# Mutational analysis of an antibody Fv modelled against a pit viper pyrin domain-containing protein

Target, pyrin domain-containing protein 1 from Crotalinae (possibly a single domain): MSVSVRDYIGKVLRDLTDDEFRRFKANLRDYQVGPGYENIPRGQLQNADALTVSDLLISYYCEDYAMEVASAVLMASNCMPQAQMLLGR

Starting antibody Fv: VH: EVKLEESGGGLVQPGGSMKLSCVASGITFDKYGASWVRQSPEKGLEWVAEISPKSQKYATHYAASVKGRFTISRDDSKSSVYLQMNNLRPEDTGIYYCTTGRFWIMRGTYWGQGTSLTVSS VL: DIVLTQSPASLAVSLGQRATISCRASESVKNVNINYLNWFQQRPGQPPKLLIYAGSFLQSGVPARFSGSGSGTDFSLNIHPMEEDDTAMYFCQQNYKNPTTFGGGTKLEIK

This is the structural model for those sequences.
């Protein structure tokens, strides 16, 4: 039995401080995503909590790419412990 | 232990065709991107082609030097990646490595031992 | 294509001393604050092995005497202290933009 990707990303993001999470959302907005994908609009991220951000990641990028994007943005946000949690899953 | 094994290399005449295979074990291959990288004394390491996992729609990318001549493909049920090489040229000569990585930022996490290709008359 | 220029082409370093290898990219390989620049080691007769990913992060199983630094266009690989097993070719590689490209390599050996 395993936690869904959506719930796992949400749990990892909930582990961030408020400042870290704000930085994560800002970097996610600006992160250059791969061909065929689009960035999550600023308006959708602005007041989103960790679970909402996880839902958006899955909706925009599907499970596997959402894991990659979240990991990269965590690293970009100086949140290496949380990035390692996703890289190790 | 993660293991990548290439096969299919050898000697071929210019204008000929060859297909390389690589079989992966010790990983959940369908979650991994896969690439072919070749190495020669003249050009060093050169990324030839790559194919994304199914979750990224098996997107492919090619080096300009091989675009239109080479085709990368994969069969996740066999944990395998392939490189079909057509209209081969002497400059395609080298050692061809299969490489893999789960995430784009970590491409080249695992490498095979390589298979040698010689394109010569 | 992003061209990666390594320097020096060859380097000899005494045991226990510091080896520094540079890699310069023709354009930035930075996505937000993440550098898409990796370092590989290739011992004679072996395939390349990942040492450093994303500019500065150490791959699992790689000794802590390897470190990466730099950002954007200018990157360095440091080896300190230099050990016999570090005799190899070293390559930088960018995975920021297709096509992925490699540096020309640096041959490192014991002085």
């Amino acid at each position: 039995m395993s936690v869904s990707v959506r719930d796992y990303i949400g749990k990892v993001l909930r582990d961030l401080t408020d400042d870290e999470f704000r930085r994560f959302k800002a970097n996610l907005r600006d992160y250059q995503v791969g061909p065929g994908y689009e960035n999550i609009p600023r308006g959708q991220l602005q007041n989103a909590d960790a679970l909402t951000v996880s839902d958006l990641l899955i909706s925009y990028y599907c499970e596997d790419y959402a894991m990659e994007v979240a990991s990269a943005v965590l690293m970009a946000s100086n949140c290496m412990p949380q990035a390692q949690m996703l890289l190790g899953r | 232990e993660v293991k990548l094994e290439e096969s299919g290399g050898g000697l071929v005449q210019p204008g000929g065709s060859m297909k390389l295979s690589c079989v992966a074990s010790g990983i959940t291959f369908d979650k991994y991107g896969a690439s072919w990288v070749r190495q020669s004394p003249e050009k060093g390491l050169e990324w030839v082609a790559e194919i994304s996992p199914k979750s990224q729609k098996y997107a492919t990318h090619y080096a300009a030097s091989v675009k239109g001549r080479f085709t990368i493909s994969r069969d996740d049920s066999k944990s395998s990646v392939y490189l079909q090489m057509n209209n081969l040229r002497p400059e395609d000569t080298g050692i061809y490595y299969c490489t893999t990585g789960r995430f784009w930022i970590m491409r080249g996490t695992y490498w095979g031992q390589g298979t040698s290709l010689t394109v010569s008359s | 294509d992003i061209v990666l220029t390594q320097s020096p082409a060859s380097l000899a370093v005494s045991l226990g001393q510091r080896a520094t290898i540079s890699c310069r990219a023709s354009e930035s390989v930075k996505n937000v604050n993440i550098n898409y620049l990796n370092w590989f080691q290739q011992r004679p007769g072996q395939p390349p092995k990942l040492l450093i990913y994303a500019g500065s992060f150490l791959q699992s199983g790689v000794p802590a005497r390897f470190s990466g630094s730099g950002s954007g266009t200018d990157f360095s690989l440091n080896i300190h202290p230099m050990e016999e097993d570090d005799t190899a070719m070293y390559f930088c590689q960018q995975n920021y933009k297709n096509p992925t490209t490699f540096g020309g390599g640096t041959k490192l050996e014991i002085k």

The site was largely helical. It combined acidic target residues (Asp64, Glu68), a hydrophobic stretch (Met67, Ala72, Met75, Ala76, Met80, Leu87) and a loop bearing Tyr31 and Gln32. The binder's heavy chain (HC) lay over the acidic side, and its light chain (LC) reached from the hydrophobic stretch to the loop. Binder residues carry an HC or LC prefix and are numbered sequentially along each chain.

All structures and effects were computed, and none was measured. Each candidate was built from, and compared with, the best design up to that point, called the working design.

## CDR-H3 and the neighboring LC framework

HC Phe103Leu was predicted to destabilize the complex. Phenylalanine had rested against target Met67, Glu68 and Leu87. Leucine kept the latter two but exchanged Met67 for Ser71, and target Met75 passed from HC Ile105 to LC Tyr53. The smaller side chain probably filled this surface less completely.

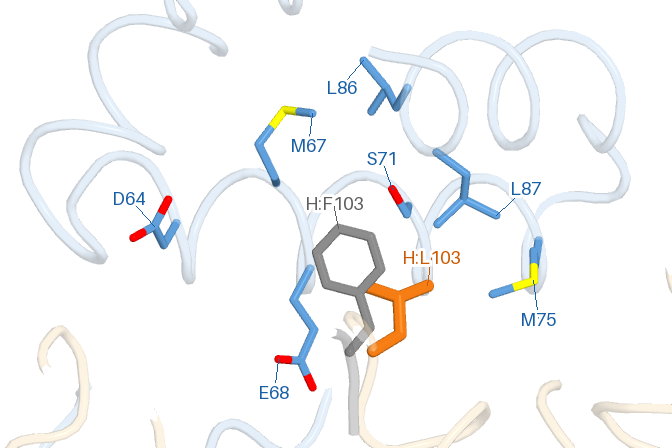
HC Phe103Leu (old side chain gray, new orange) among target residues (blue) including Met67, Glu68, Ser71 and Leu87. The close-ups each come from a single predicted structure, whose polar contacts are dashed; the discussion ignores those that don't recur across predictions.

With HC Trp104Arg, the modelled interface improved, and the mutation entered the working design. Both residues hydrogen-bonded to target Glu68 through their own backbone, so contacts did not explain the gain. A positive charge may have suited the acidic surroundings.

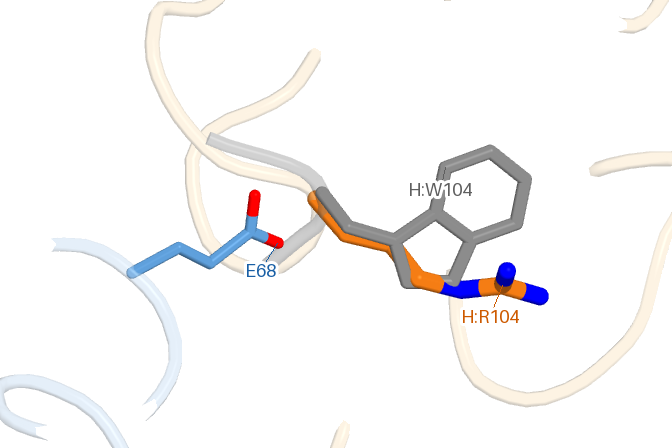
HC Trp104Arg beside target Glu68.

The framework mutation LC Tyr53Arg gave a much poorer predicted binder. Tyrosine had lain against target Met80, whereas arginine only grazed Leu87. LC Ile34 gained target Ala72, but HC Arg102 lost its hydrogen bond to the target Arg89 backbone. The hydrophobic stretch probably accommodated a charge badly.

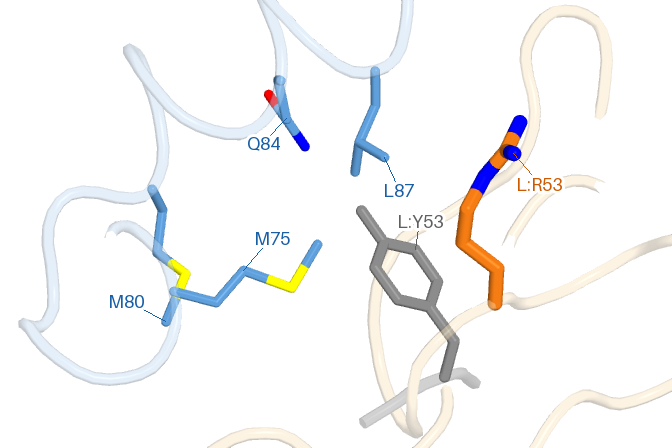
LC Tyr53Arg with target Met75, Met80, Gln84 and Leu87.

HC Arg104Lys left predicted stability about the same, and arginine stayed. The backbone bond to target Glu68 persisted, and the result was consistent with either basic side chain serving here.

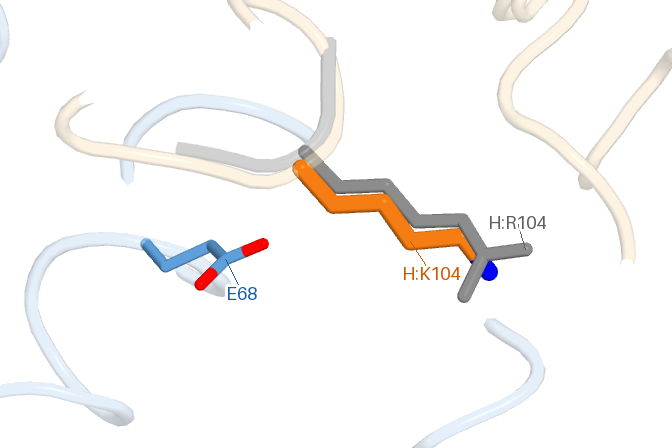
HC Arg104Lys beside target Glu68.

## Contacts of CDR-H2, CDR-L1 and CDR-H3

The modelled interface deteriorated with HC Ser55Arg. Arginine kept serine's contact with target Asp64 and added salt bridges to Glu63 and Asp64, while LC Tyr53 gained target Met75. These additions did not account for the outcome. Possibly the cost of desolvating and ordering a long side chain outweighed them.

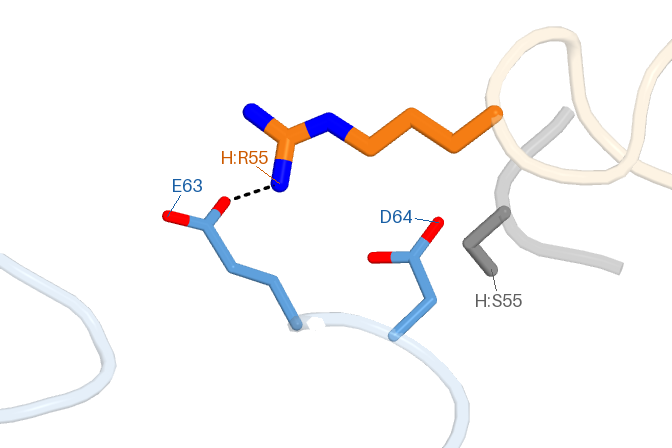
HC Ser55Arg near target Glu63 and Asp64, with the previous binder superimposed on the new pose.

LC Ile34Phe was predicted to destabilize the complex severely. Isoleucine had sat against target Met75 and Ala76, but the mutant could not be placed reliably on the target. The rigid ring may have been too bulky for this spot.

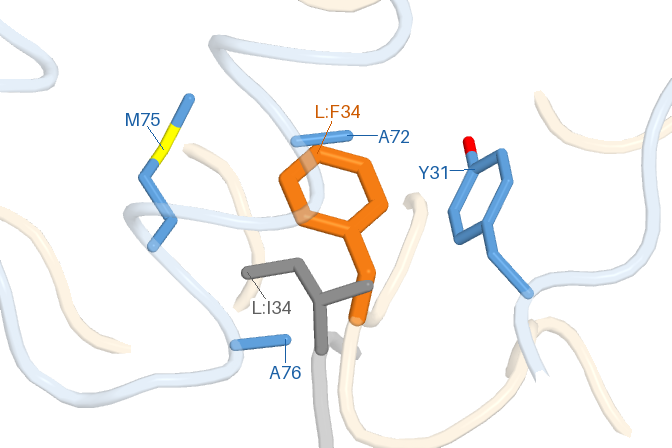
LC Ile34Phe with target Tyr31, Ala72, Met75 and Ala76.

HC Arg102Gly produced a poorer predicted binder. The hydrogen bond to the target Arg89 backbone vanished and glycine made no lasting contact, although HC Met106 gained target Leu87. The missing bond, or a more flexible CDR-H3, could have been responsible.

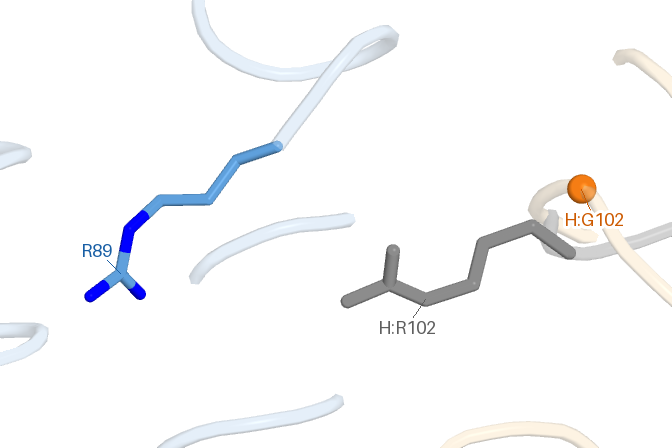
HC Arg102Gly near target Arg89.

LC Ile34Leu was predicted to stabilize the complex and was carried forward. Leucine retained target Met75 and Ala76 and also reached Ala72. It is the same size as isoleucine but branches farther from the backbone, which apparently fitted this helical face better.

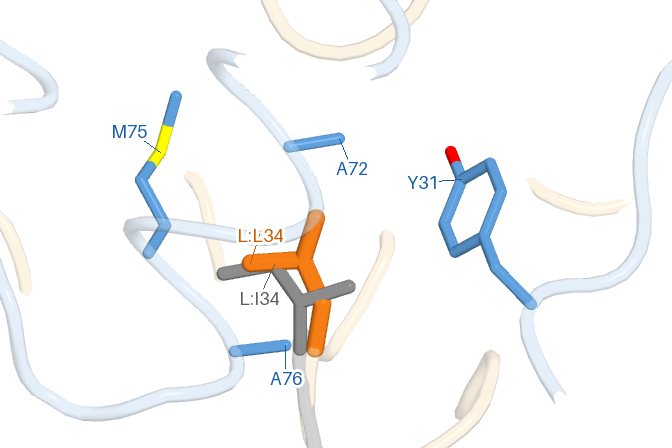
LC Ile34Leu with target Tyr31, Ala72, Met75 and Ala76.

## The Asp64–Tyr65 and Met75–Met80 flanks

HC Gln56Phe/LC Tyr53Ile yielded a better predicted binder and became the working design. In CDR-H2, glutamine had only brushed target Tyr65 and Glu68, whereas phenylalanine settled against Asp64 and Tyr65. LC Ile53 gave up the Met80 contact for a marginal one with target Met75. LC Asn33 also lost its hydrogen bond to the target Ala76 backbone, and LC Phe57 lost Met75. The new aromatic packing was a plausible source of the gain, but neither mutation was tested alone.

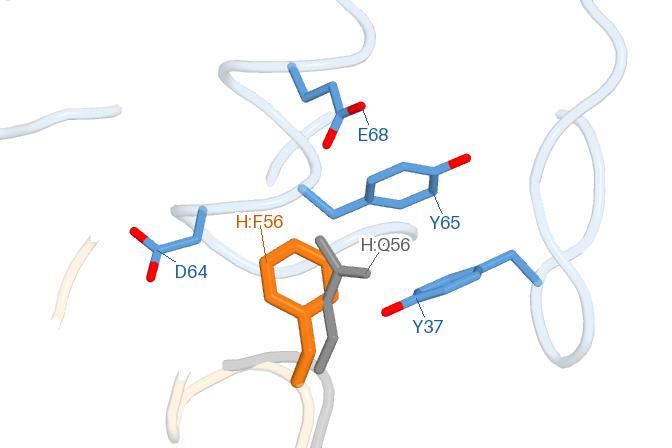
HC Gln56Phe with target Tyr37, Asp64, Tyr65 and Glu68.

HC Ala34Val made no appreciable difference to the modelled interface and was not kept. Neither residue at this CDR-H1 position steadily engaged the target, although HC Phe56 lost its contact with target Asp64.

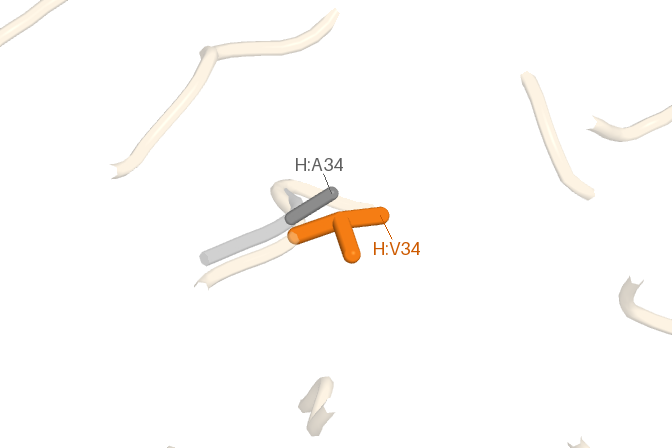
HC Ala34Val, with no target residue close enough to be drawn.

With HC Ser55Tyr/LC Asn31Lys, the modelled interface deteriorated sharply. HC Ser55 had hydrogen-bonded to target Asp64. Tyrosine instead lay against Asp64 and Tyr65 and bonded to Glu68 and, through its backbone, to Tyr37. HC Phe56 shifted from target Asp64 to Gly34 and Pro35.

In CDR-L1, LC Lys31 still touched target Gln32 but lacked asparagine's bond to that residue's backbone and its contact with Tyr31. LC Tyr36 lost its bond to target Tyr31, and LC Leu34 left Ala76. The light-chain losses may have outweighed the new contacts, though the two mutations could not be separated.

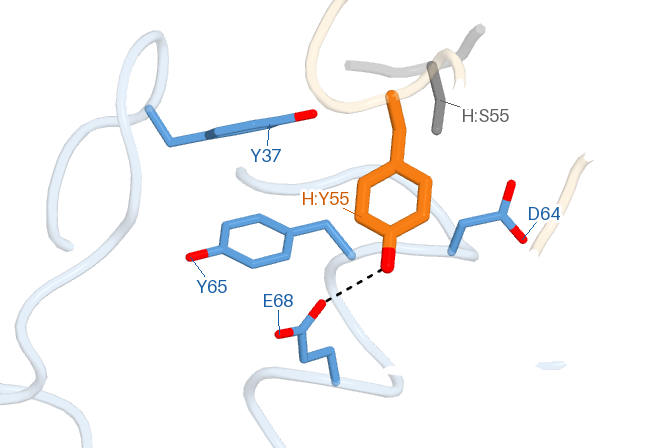
HC Ser55Tyr with target Tyr37, Asp64, Tyr65 and Glu68, the previous binder superimposed on the new pose.

LC Phe57Tyr, in CDR-L2, was predicted to be neutral and was not adopted. Either ring leaned on target Met80, and the hydroxyl added no evident interaction.

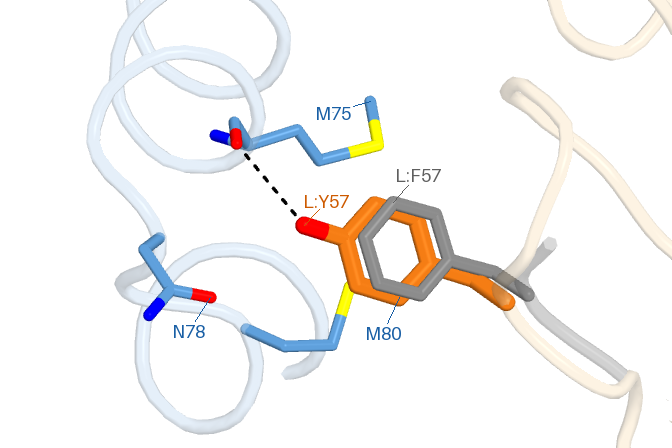
LC Phe57Tyr with target Met75, Asn78 and Met80.

HC Gly33Ser/LC Phe57Tyr was a comparable predicted binder, so the working design stood. HC position 33 had no persistent target contact before or after, and LC Tyr57 again preserved the packing with target Met80.

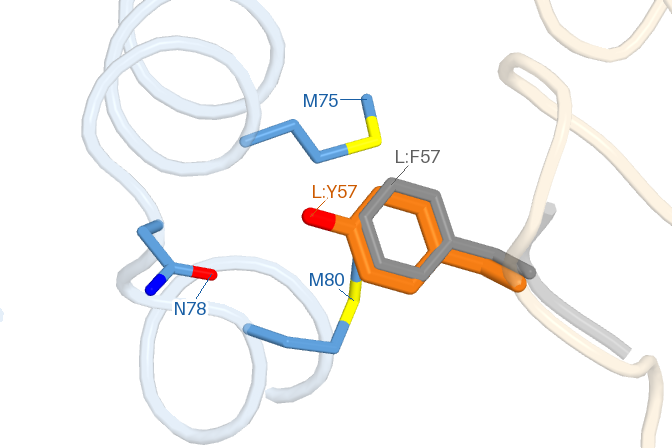
The LC Phe57Tyr mutation of this pair, with target Met75, Asn78 and Met80.

## The Tyr31–Gln32 loop and the CDR-H3 surface

LC Asn31Pro gave a far poorer predicted binder. Proline still touched target Gln32 but lost the bond to its backbone and the contact with target Tyr31. Target Asn27 passed from LC Val32 to LC Asn33, which hydrogen-bonded to it, and LC Ile53 gained target Met75. Proline cannot donate a hydrogen bond and may also have reshaped CDR-L1. Lysine had lost the same two interactions, suggesting that asparagine's short amide suited this loop.

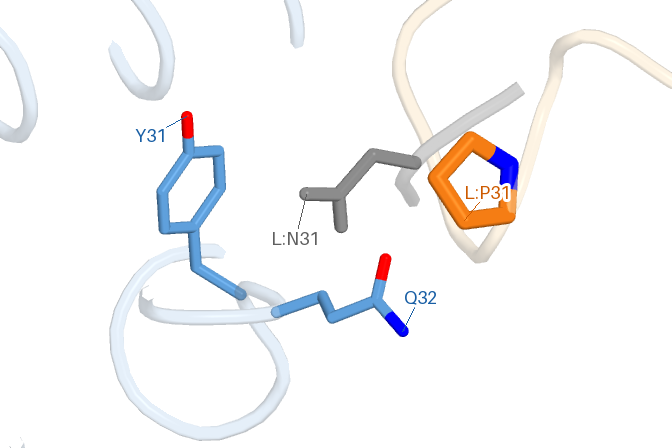
LC Asn31Pro with target Tyr31 and Gln32.

The modelled interface was about as good with LC Tyr36Phe/Phe57Tyr, and neither mutation was retained. Without its hydroxyl, LC residue 36 went from hydrogen-bonding target Tyr31 to scarcely reaching it, while LC Tyr57 stayed on Met80. Since LC Phe57Tyr alone had been neutral, this bond appeared dispensable.

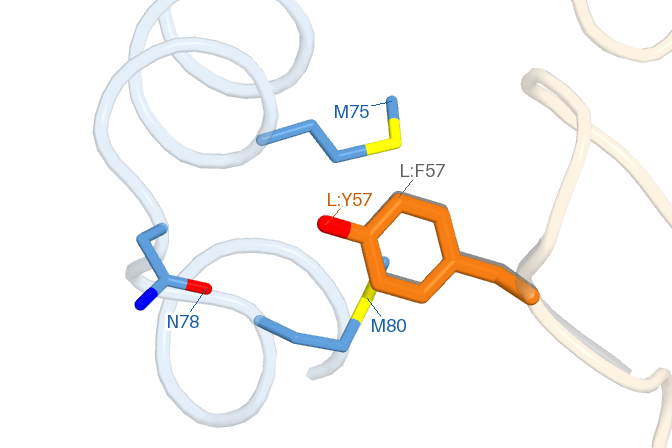
LC Phe57Tyr, one of the two mutations, with target Met75, Asn78 and Met80.

HC Phe103Asn was predicted to destabilize the complex greatly. Asparagine kept target Glu68 but lost Met67 and Leu87. The salt bridge from HC Lys31 to target Asp64 and the backbone bond from HC Arg104 to Glu68 also disappeared. A small polar residue presumably could not anchor CDR-H3 on this surface.

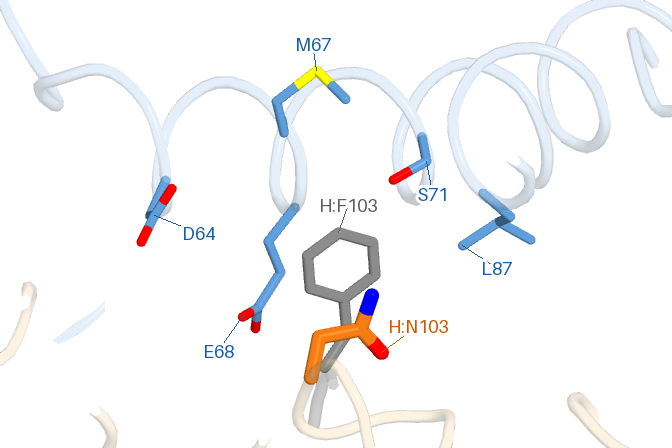
HC Phe103Asn with target residues including Asp64, Met67, Glu68 and Leu87.

LC Tyr96Ser, in CDR-L3, had little effect on predicted stability and was not carried forward. Serine gave up tyrosine's hydrogen bond to target Gln32 and made no steady contact, implying that the bond contributed little.

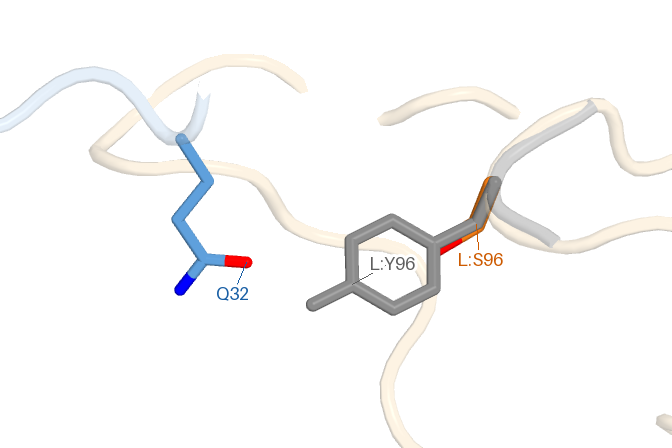
LC Tyr96Ser near target Gln32.

HC Phe103His made the modelled interface deteriorate markedly. Histidine kept target Glu68 and Leu87 and bonded to the Glu68 backbone, but lost Met67. As with asparagine, the HC Lys31 salt bridge and HC Arg104 backbone bond were lost. All three replacements had given up target Met67 and the polar ones fared worst, suggesting that both size and hydrophobicity mattered.

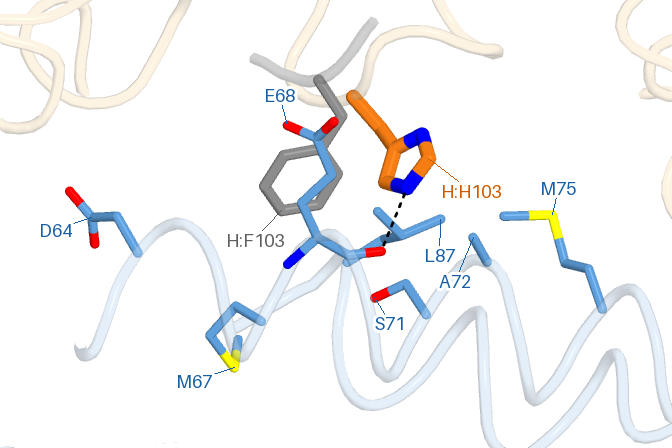
HC Phe103His with target residues including Asp64, Met67, Glu68 and Leu87.

## The resulting interface and its requirements

The best design carried HC Gln56Phe/Trp104Arg and LC Ile34Leu/Tyr53Ile. It was a far better predicted binder than the starting Fv, and its interface was modelled with confidence.

Final sequence: VH: EVKLEESGGGLVQPGGSMKLSCVASGITFDKYGASWVRQSPEKGLEWVAEISPKSFKYATHYAASVKGRFTISRDDSKSSVYLQMNNLRPEDTGIYYCTTGRFRIMRGTYWGQGTSLTVSS VL: DIVLTQSPASLAVSLGQRATISCRASESVKNVNLNYLNWFQQRPGQPPKLLIIAGSFLQSGVPARFSGSGSGTDFSLNIHPMEEDDTAMYFCQQNYKNPTTFGGGTKLEIK

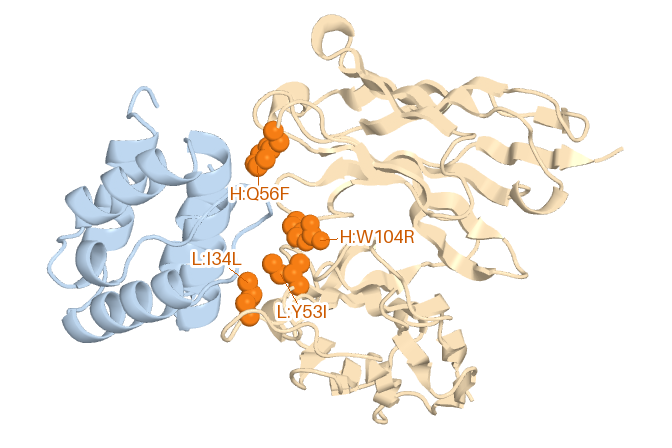
The whole final complex, with the target pale blue, the binder pale orange and side chains that differ from the start as orange spheres.

On the hydrophobic stretch, the predictions favored a large nonpolar ring at HC 103 against target Met67 and Leu87, and leucine at LC 34 against Ala72, Met75 and Ala76. Phenylalanine or tyrosine at LC 57 served equally on Met80. On the acidic side, they favored a basic residue at HC 104, a small serine at HC 55, and phenylalanine at HC 56, the last supported only together with LC Ile53. LC Asn31 and HC Arg102, which both bonded to the target backbone, were worth preserving, whereas the hydrogen bonds from LC Tyr36 and LC Tyr96 appeared individually optional.

The predictions disfavored smaller or polar residues at HC 103, phenylalanine at LC 34, proline at LC 31, glycine at HC 102, and arginine at LC 53 or HC 55, even where it formed new salt bridges.